Side-chain swaps in a minibinder against a phage tail assembly protein

The target was a phage tail assembly protein from Shinella, or possibly one domain of it. Its site combined strands and loops bearing several hydrophobic side chains with a charged helical patch. All structures and outcomes described here came from model predictions, and none was measured.

Target sequence: MQTLYAYQVSPGSDDTLFFALTVEECRAAAIAQRRELRIDTDSDEIGAMAMYECLLRVDLMSLLDILNFPEDGYRRLLVSKKMIGLVVD

Starting binder, 87 residues: MTPEERIQIVLNRINIAKGDVEDILTIKGADGKVATREEWIKFGDSKLNALYEPIESLIEDEEMKKKLVELAEKTIKEAVEEVIAAQ

Modelled complex:
Amino acid sequence: MQTLYAYQVSPGSDDTLFFALTVEECRAAAIAQRRELRIDTDSDEIGAMAMYECLLRVDLMSLLDILNFPEDGYRRLLVSKKMIGLVVD
Amino acid sequence: MTPEERIQIVLNRINIAKGDVEDILTIKGADGKVATREEWIKFGDSKLNALYEPIESLIEDEEMKKKLVELAEKTIKEAVEEVIAAQ
């Protein structure tokens, strides 16, 4: 079992998660992506991004699951996902 | 993978979907938006629909599939009702 942290760019409409090793790295990555989105859309109206603490199975069987079922990806590993905050700026 | 491990994977997926429904109220609140009852139900249906394929593909026992479908449907429906009531 391993703890990783993830942020979600468009909660409620897109299930994609981006993972980091620490809360601090996760928050920094989310903030950086918000900056890029503001530039790309020429807009300050970026909705809240969610941050999660994720518990994953990390072993050889889990690796086989990802290799054999790539469409599910991390979902095969995910034991739990707990929202720990929002990134708004 | 044992049948017990397969069931646990499905239970984890159901619990994660429940959490997604519960979290959306906090997320929408941060954006200053209020969703309609219909929007909450639609979001819950989207999360529930994503659970059927894992149940079908991971679970071999037909009686167990039926129990897990019933659990998923009950779990998501209750979570949606709770969110609607809290808004």

The binder's first helix supplied most of the starting interface. Its Asn12 and Ile16 lay along target Leu78, Val79 and Ser80, while its Asp23, Thr26 and Ile27 gathered around target Met83. Salt bridges joined binder Arg13 to target Asp72, binder Asp20 to target Lys81 and, from the second helix, binder Lys47 to target Asp15. Each trial was made on the best design so far, called the parent sequence, and compared with it.

In trial 1, when aspartate in place of Lys28 was introduced into the parent sequence, predicted binding declined sharply. This first-helix lysine had no steady contact with the target, yet the variant could not be placed on the site with confidence. Reversing the charge may have disturbed the binder itself, but the contacts did not explain the loss. Lys28 stayed.

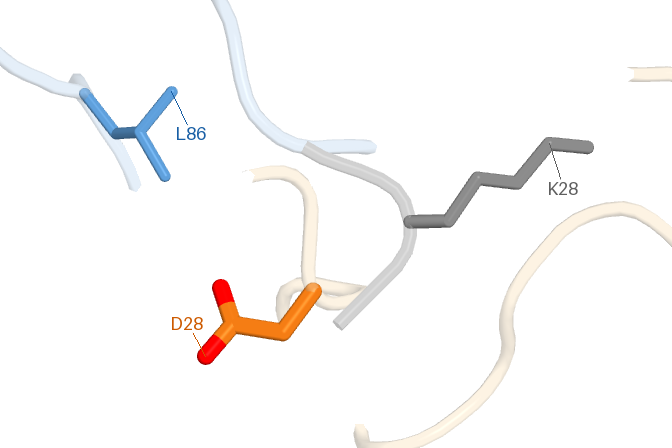
Aspartate (orange) in place of Lys28 (gray), overlaid on the parent's pose, with target Leu86 (blue). Throughout, dashed lines are the polar contacts of just the one model drawn; the discussion ignores those that don't recur across predictions.

In trial 2, glutamine in place of Asn12 together with isoleucine in place of Phe43 was predicted to make a far poorer binder. Binder Asn12 had rested on target Val79, and binder Phe43, in the second helix, on target Gly12. No reliable binding arrangement emerged afterward. A longer amide might have crowded the valine, or the glycine might have missed its flat aromatic cover, but the effects could not be separated. Both swaps were dropped.

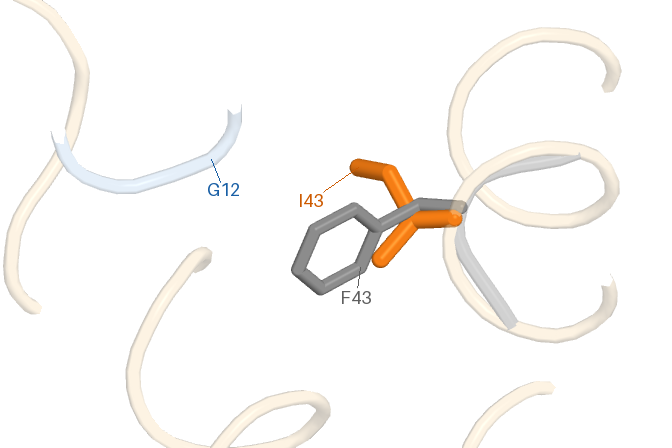
Isoleucine in place of Phe43, overlaid on the parent's pose, with target Gly12.

In trial 3, the variant with lysine in place of Ile24 lost much of its predicted affinity. The first-helix isoleucine had only grazed target Pro11 and Gly12. Lysine lay against that glycine and hydrogen-bonded to its backbone, which perhaps did not repay the cost of drawing a charged group partly out of water. The swap was discarded.

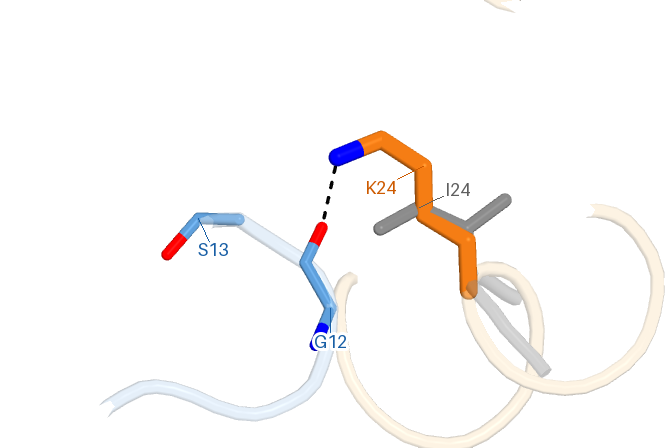
Lysine in place of Ile24, with the parent overlaid on the new pose, beside target Gly12 and Ser13.

In trial 4, when phenylalanine was introduced in place of Ile9, computed binding held about steady. This first-helix position went from brushing target Arg57 to packing against target Arg76, and binder Ile24 settled onto target Pro11. However, binder Arg13 lost its salt bridge to target Asp72 and its contact with target Arg75. The gains and losses may have cancelled, and the parent sequence stood.

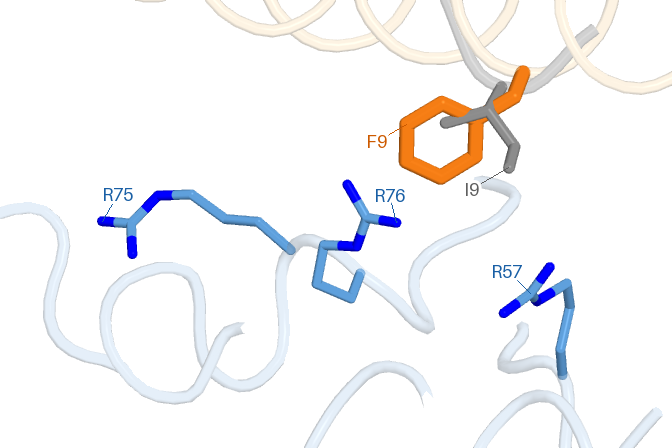
Phenylalanine in place of Ile9, with target Arg57, Arg75 and Arg76.

In trial 5, tryptophan in place of Ile16 was predicted to leave a much poorer binder than the parent sequence. The isoleucine had fitted against target Leu78 and Ser80, whereas the variant found no dependable position on the target. The indole was plausibly the wrong shape for a spot suited to a compact, branched side chain. Ile16 was retained.

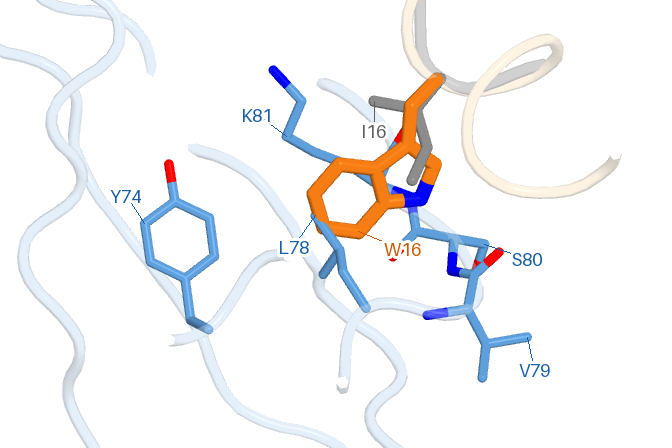
Tryptophan in place of Ile16, overlaid on the parent's pose, with target Tyr74 and Leu78 through Lys81.

In trial 6, the variant with threonine in place of Asp20 suffered a large loss of modelled affinity. The aspartate had paired with target Lys81, despite lying near the like charge of target Asp15. With threonine, the binder's placement became uncertain. This suggested that the salt bridge was worth more than relief from the repulsion, and the swap was rejected.

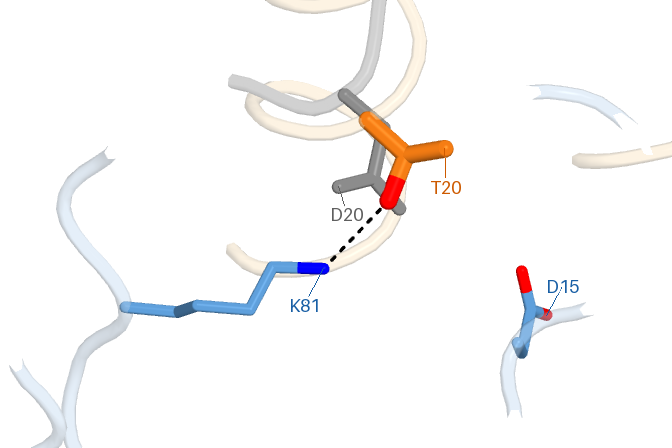
Threonine in place of Asp20, with target Asp15 and Lys81.

In trial 7, when leucine in place of Arg13 and alanine in place of Asp23 were introduced, predicted binding fell steeply. Leucine still touched target Arg75 and removed a positive charge near target Arg76, but gave up the salt bridge to target Asp72. Alanine, like the aspartate, contacted target Met83. The fit of leucine, the smaller side chain at binder position 23 or both could have been responsible. Neither swap was kept.

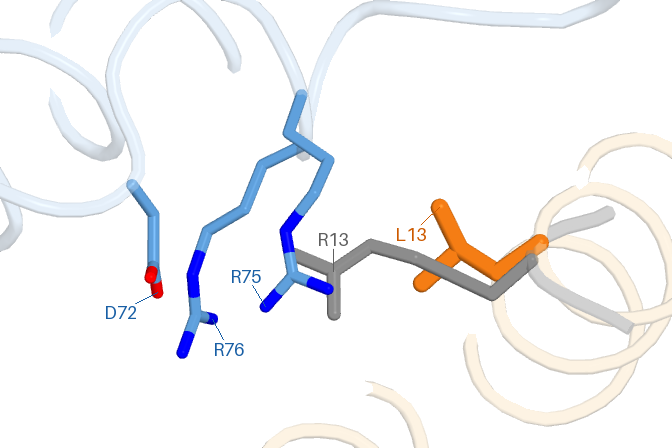
Leucine in place of Arg13, with target Asp72, Arg75 and Arg76.

In trial 8, methionine in place of Ile16 was predicted to give a far weaker binder. The packing against target Leu78 and Ser80 gave way to a complex too uncertain to interpret. Methionine is hydrophobic and close to isoleucine in size, so this result and the one for tryptophan pointed to shape as the likely requirement. The parent sequence was unchanged.

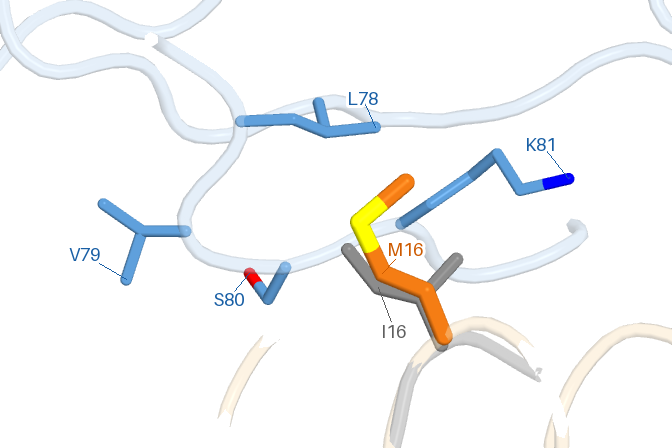
Methionine in place of Ile16, overlaid on the parent's pose, with target Leu78 through Lys81.

In trial 9, the variant with serine in place of Asp61 gained predicted affinity. The position lay in a binder loop, and neither side chain made steady contact with the target. The swap removed a negative charge and may have suited the loop, but the contacts offered no explanation. Ser61 entered the parent sequence.

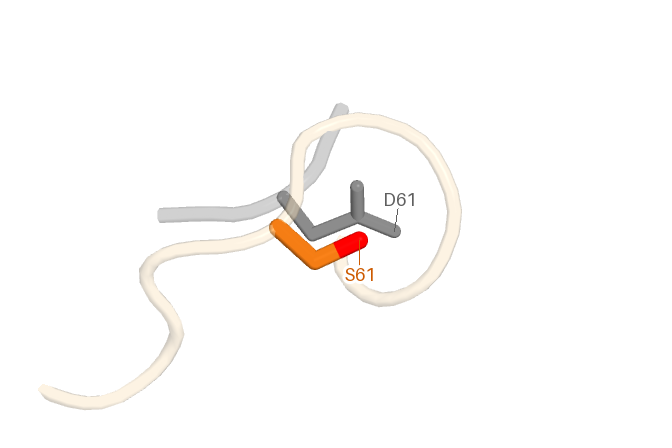
Serine in place of Asp61, with no target residue near enough to be drawn.

In trial 10, when lysine in place of Ile7 and methionine in place of Arg13 were introduced, computed binding improved. Binder position 7, in the first helix, had no steady target contact before or after. Position 13 traded its salt bridge with target Asp72 for packing against target Arg75 and Arg76. A flexible, uncharged chain can lie along arginines without repelling them, and methionine reached both where leucine had packed against only one. Neither had been tried alone, however, so the credit remained uncertain. Lys7 and Met13 were both carried forward.

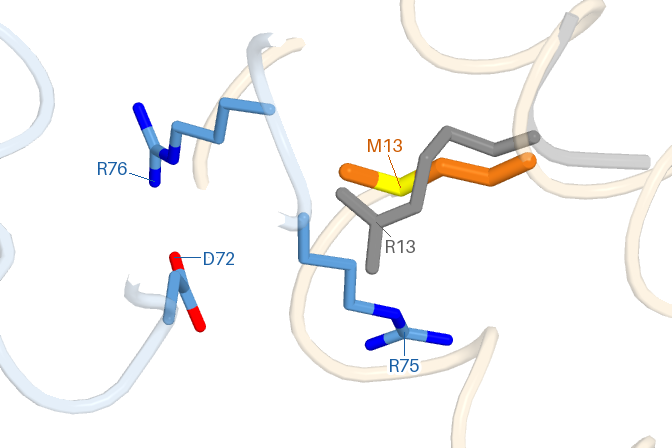
Methionine in place of Arg13, with target Asp72, Arg75 and Arg76.

In trial 11, glutamine in place of Asp20 with isoleucine in place of Ala30 was predicted to leave the binder far poorer than the new parent sequence. Binder Asp20 had bridged to target Lys81, and binder Ala30, in the first helix, had just reached target Leu86. The variant had no trustworthy placement. Losing the bridge would fit the threonine result, although added bulk at binder position 30 could also have contributed. Both swaps were dropped.

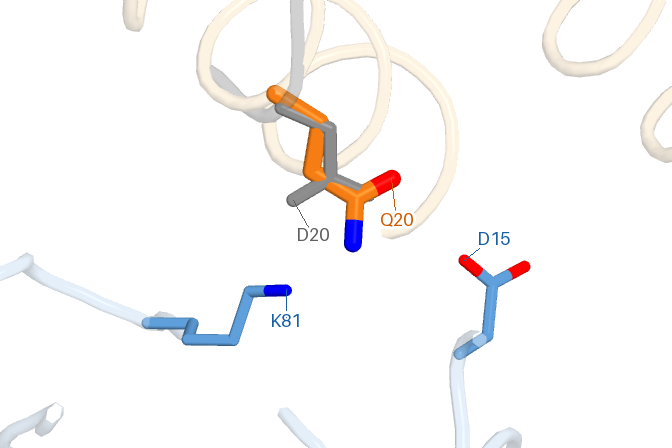
Glutamine in place of Asp20, overlaid on the parent's pose, with target Asp15 and Lys81.

In trial 12, the variant with tyrosine in place of Thr26 and lysine in place of Asp31 roughly kept its predicted affinity. Tyrosine preserved the contact with target Met83 and extended to target Leu86, which binder Ile27 now also met. Further along the first helix, the aspartate's hydrogen bond to the backbone of target Ala48 disappeared, and lysine only skimmed target Gly47 and Ala48. The extra packing brought no net benefit in this pairing, and neither swap was adopted.

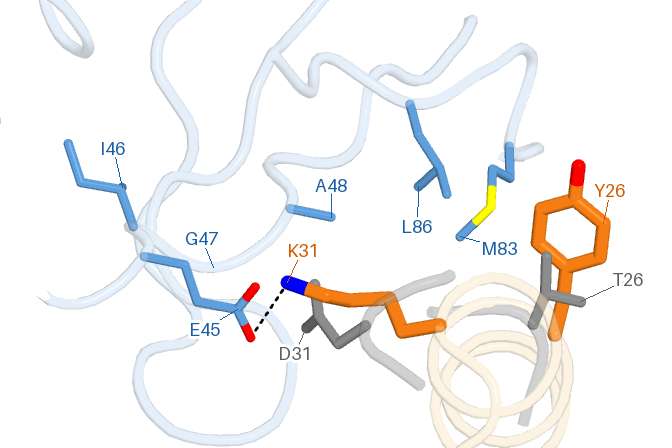
Tyrosine in place of Thr26 and lysine in place of Asp31, with target Glu45 through Ala48, Met83 and Leu86.

In trial 13, when methionine was introduced in place of Ile24, modelled binding improved. In this parent the isoleucine already packed against target Pro11 and Gly12, and methionine kept the same partners. Its flexible chain may have followed the loop more closely, without the charge that lysine had brought there. Met24 joined the parent sequence.

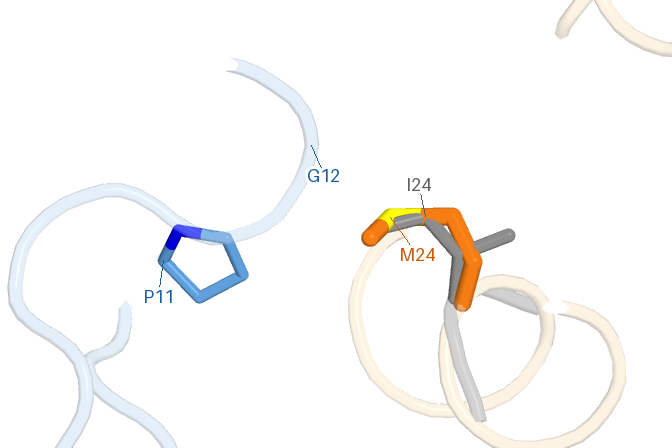
Methionine in place of Ile24, with target Pro11 and Gly12.

In trial 14, tyrosine in place of Ala50 was predicted to leave binding essentially unchanged. The second-helix alanine had hydrogen-bonded through its backbone to target Arg75. Tyrosine packed against and hydrogen-bonded to both target Asp15 and Arg75. Binder Glu53 gained a salt bridge to target Arg76 and binder Ser57 met target Phe69, but binder Met13 lost its packing against target Arg76. That loss, and the cost of taking polar groups out of water, may have offset the new contacts. Ala50 stayed in the binder.

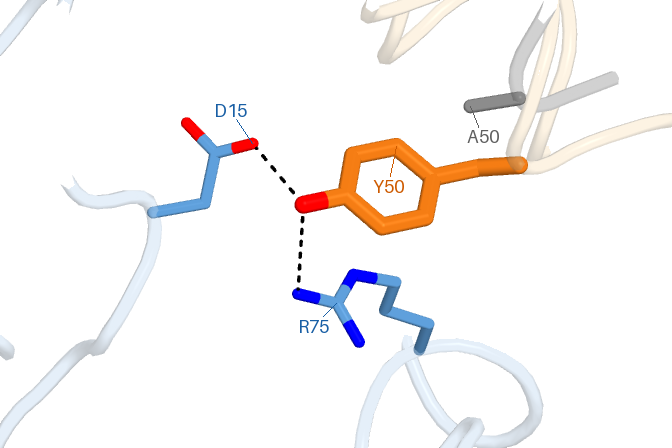
Tyrosine in place of Ala50, with target Asp15 and Arg75.

In trial 15, the variant with aspartate in place of Glu53 kept about the same computed affinity. The second-helix glutamate had sat near the like charge of target Asp72, while the shorter aspartate made no lasting target contact. The repulsion was probably mild, and the swap was not taken up.

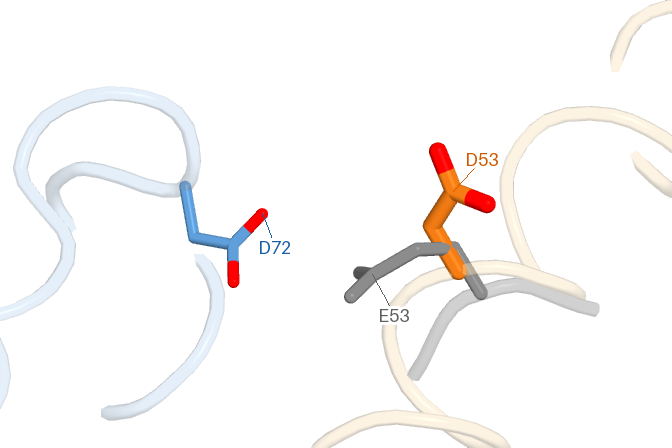
Aspartate in place of Glu53, with target Asp72.

In trial 16, when tryptophan was introduced in place of Asn12, predicted binding declined severely. The asparagine had lain against target Val79, and the variant could not be confidently positioned. Limited room would explain both this and the earlier glutamine result, although glutamine had come with a second swap. The binder kept Asn12.

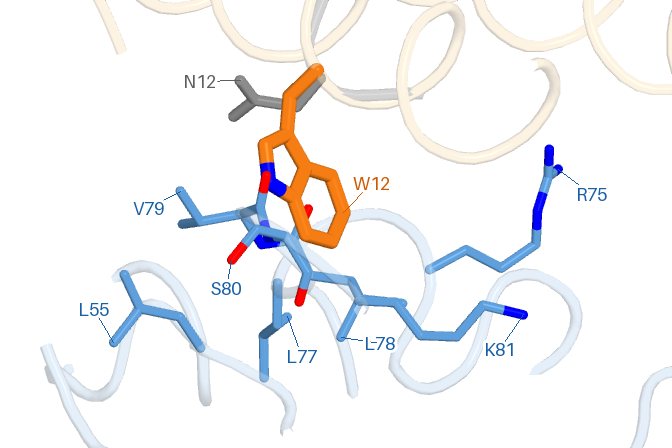
Tryptophan in place of Asn12, overlaid on the parent's pose, with target Leu55, Arg75 and Leu77 through Lys81.

In trial 17, serine in place of Asp31 was predicted to leave the binder about level with the parent sequence. The hydrogen bond to the backbone of target Ala48 dwindled to a light touch. As with lysine at this position, the bond appeared dispensable. The swap was not carried forward.

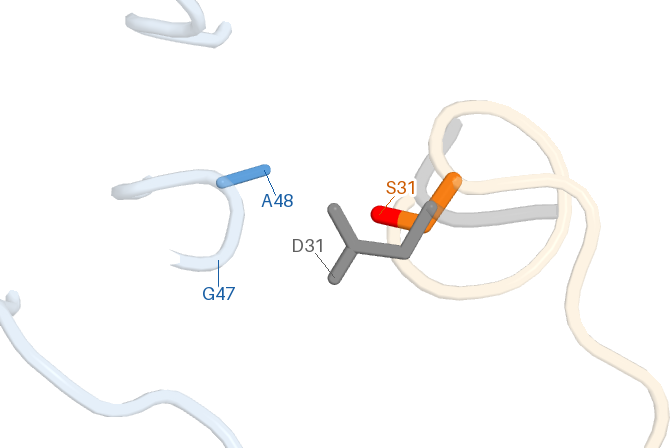
Serine in place of Asp31, with target Gly47 and Ala48.

The best design overall came from trial 13 and carried lysine in place of Ile7, methionine in place of Arg13, methionine in place of Ile24 and serine in place of Asp61. It was predicted to bind far better than the starting design, and its interface was modelled with confidence.

Final binder: MTPEERKQIVLNMINIAKGDVEDMLTIKGADGKVATREEWIKFGDSKLNALYEPIESLIESEEMKKKLVELAEKTIKEAVEEVIAAQ

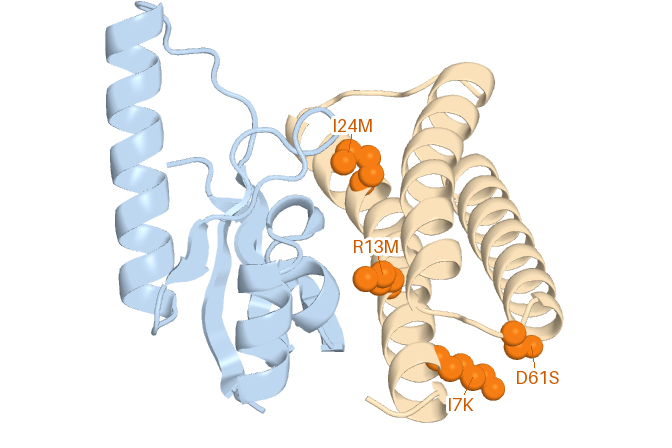
The whole final complex, with the target in pale blue, the binder in pale orange and the side chains that differ from the start as orange spheres.

Against this target, the predictions favored a first helix with a small residue such as Asn12 against target Val79, a compact, branched Ile16 against target Leu78, Ser80 and Lys81, and an acidic Asp20 paired with target Lys81. They favored flexible, uncharged methionine at binder position 24, over target Pro11 and Gly12. Methionine at binder position 13, along target Arg75 and Arg76, was favored too, though tested only together with binder Lys7. Away from the interface, serine was preferred at binder position 61. The best design also retained its Asp23, Thr26 and Ile27 around target Met83, its Phe43 on target Gly12 and its Lys47 paired with target Asp15, although no single swap tested these.

The predictions disfavored bulk at binder position 12, a reshaped side chain at 16, loss of the acid at 20, lysine at 24 and charge reversal at 28. They were largely indifferent to the swaps at binder positions 31 and 53, and aromatic rings at 9, 26 and 50 added contacts without improving predicted binding.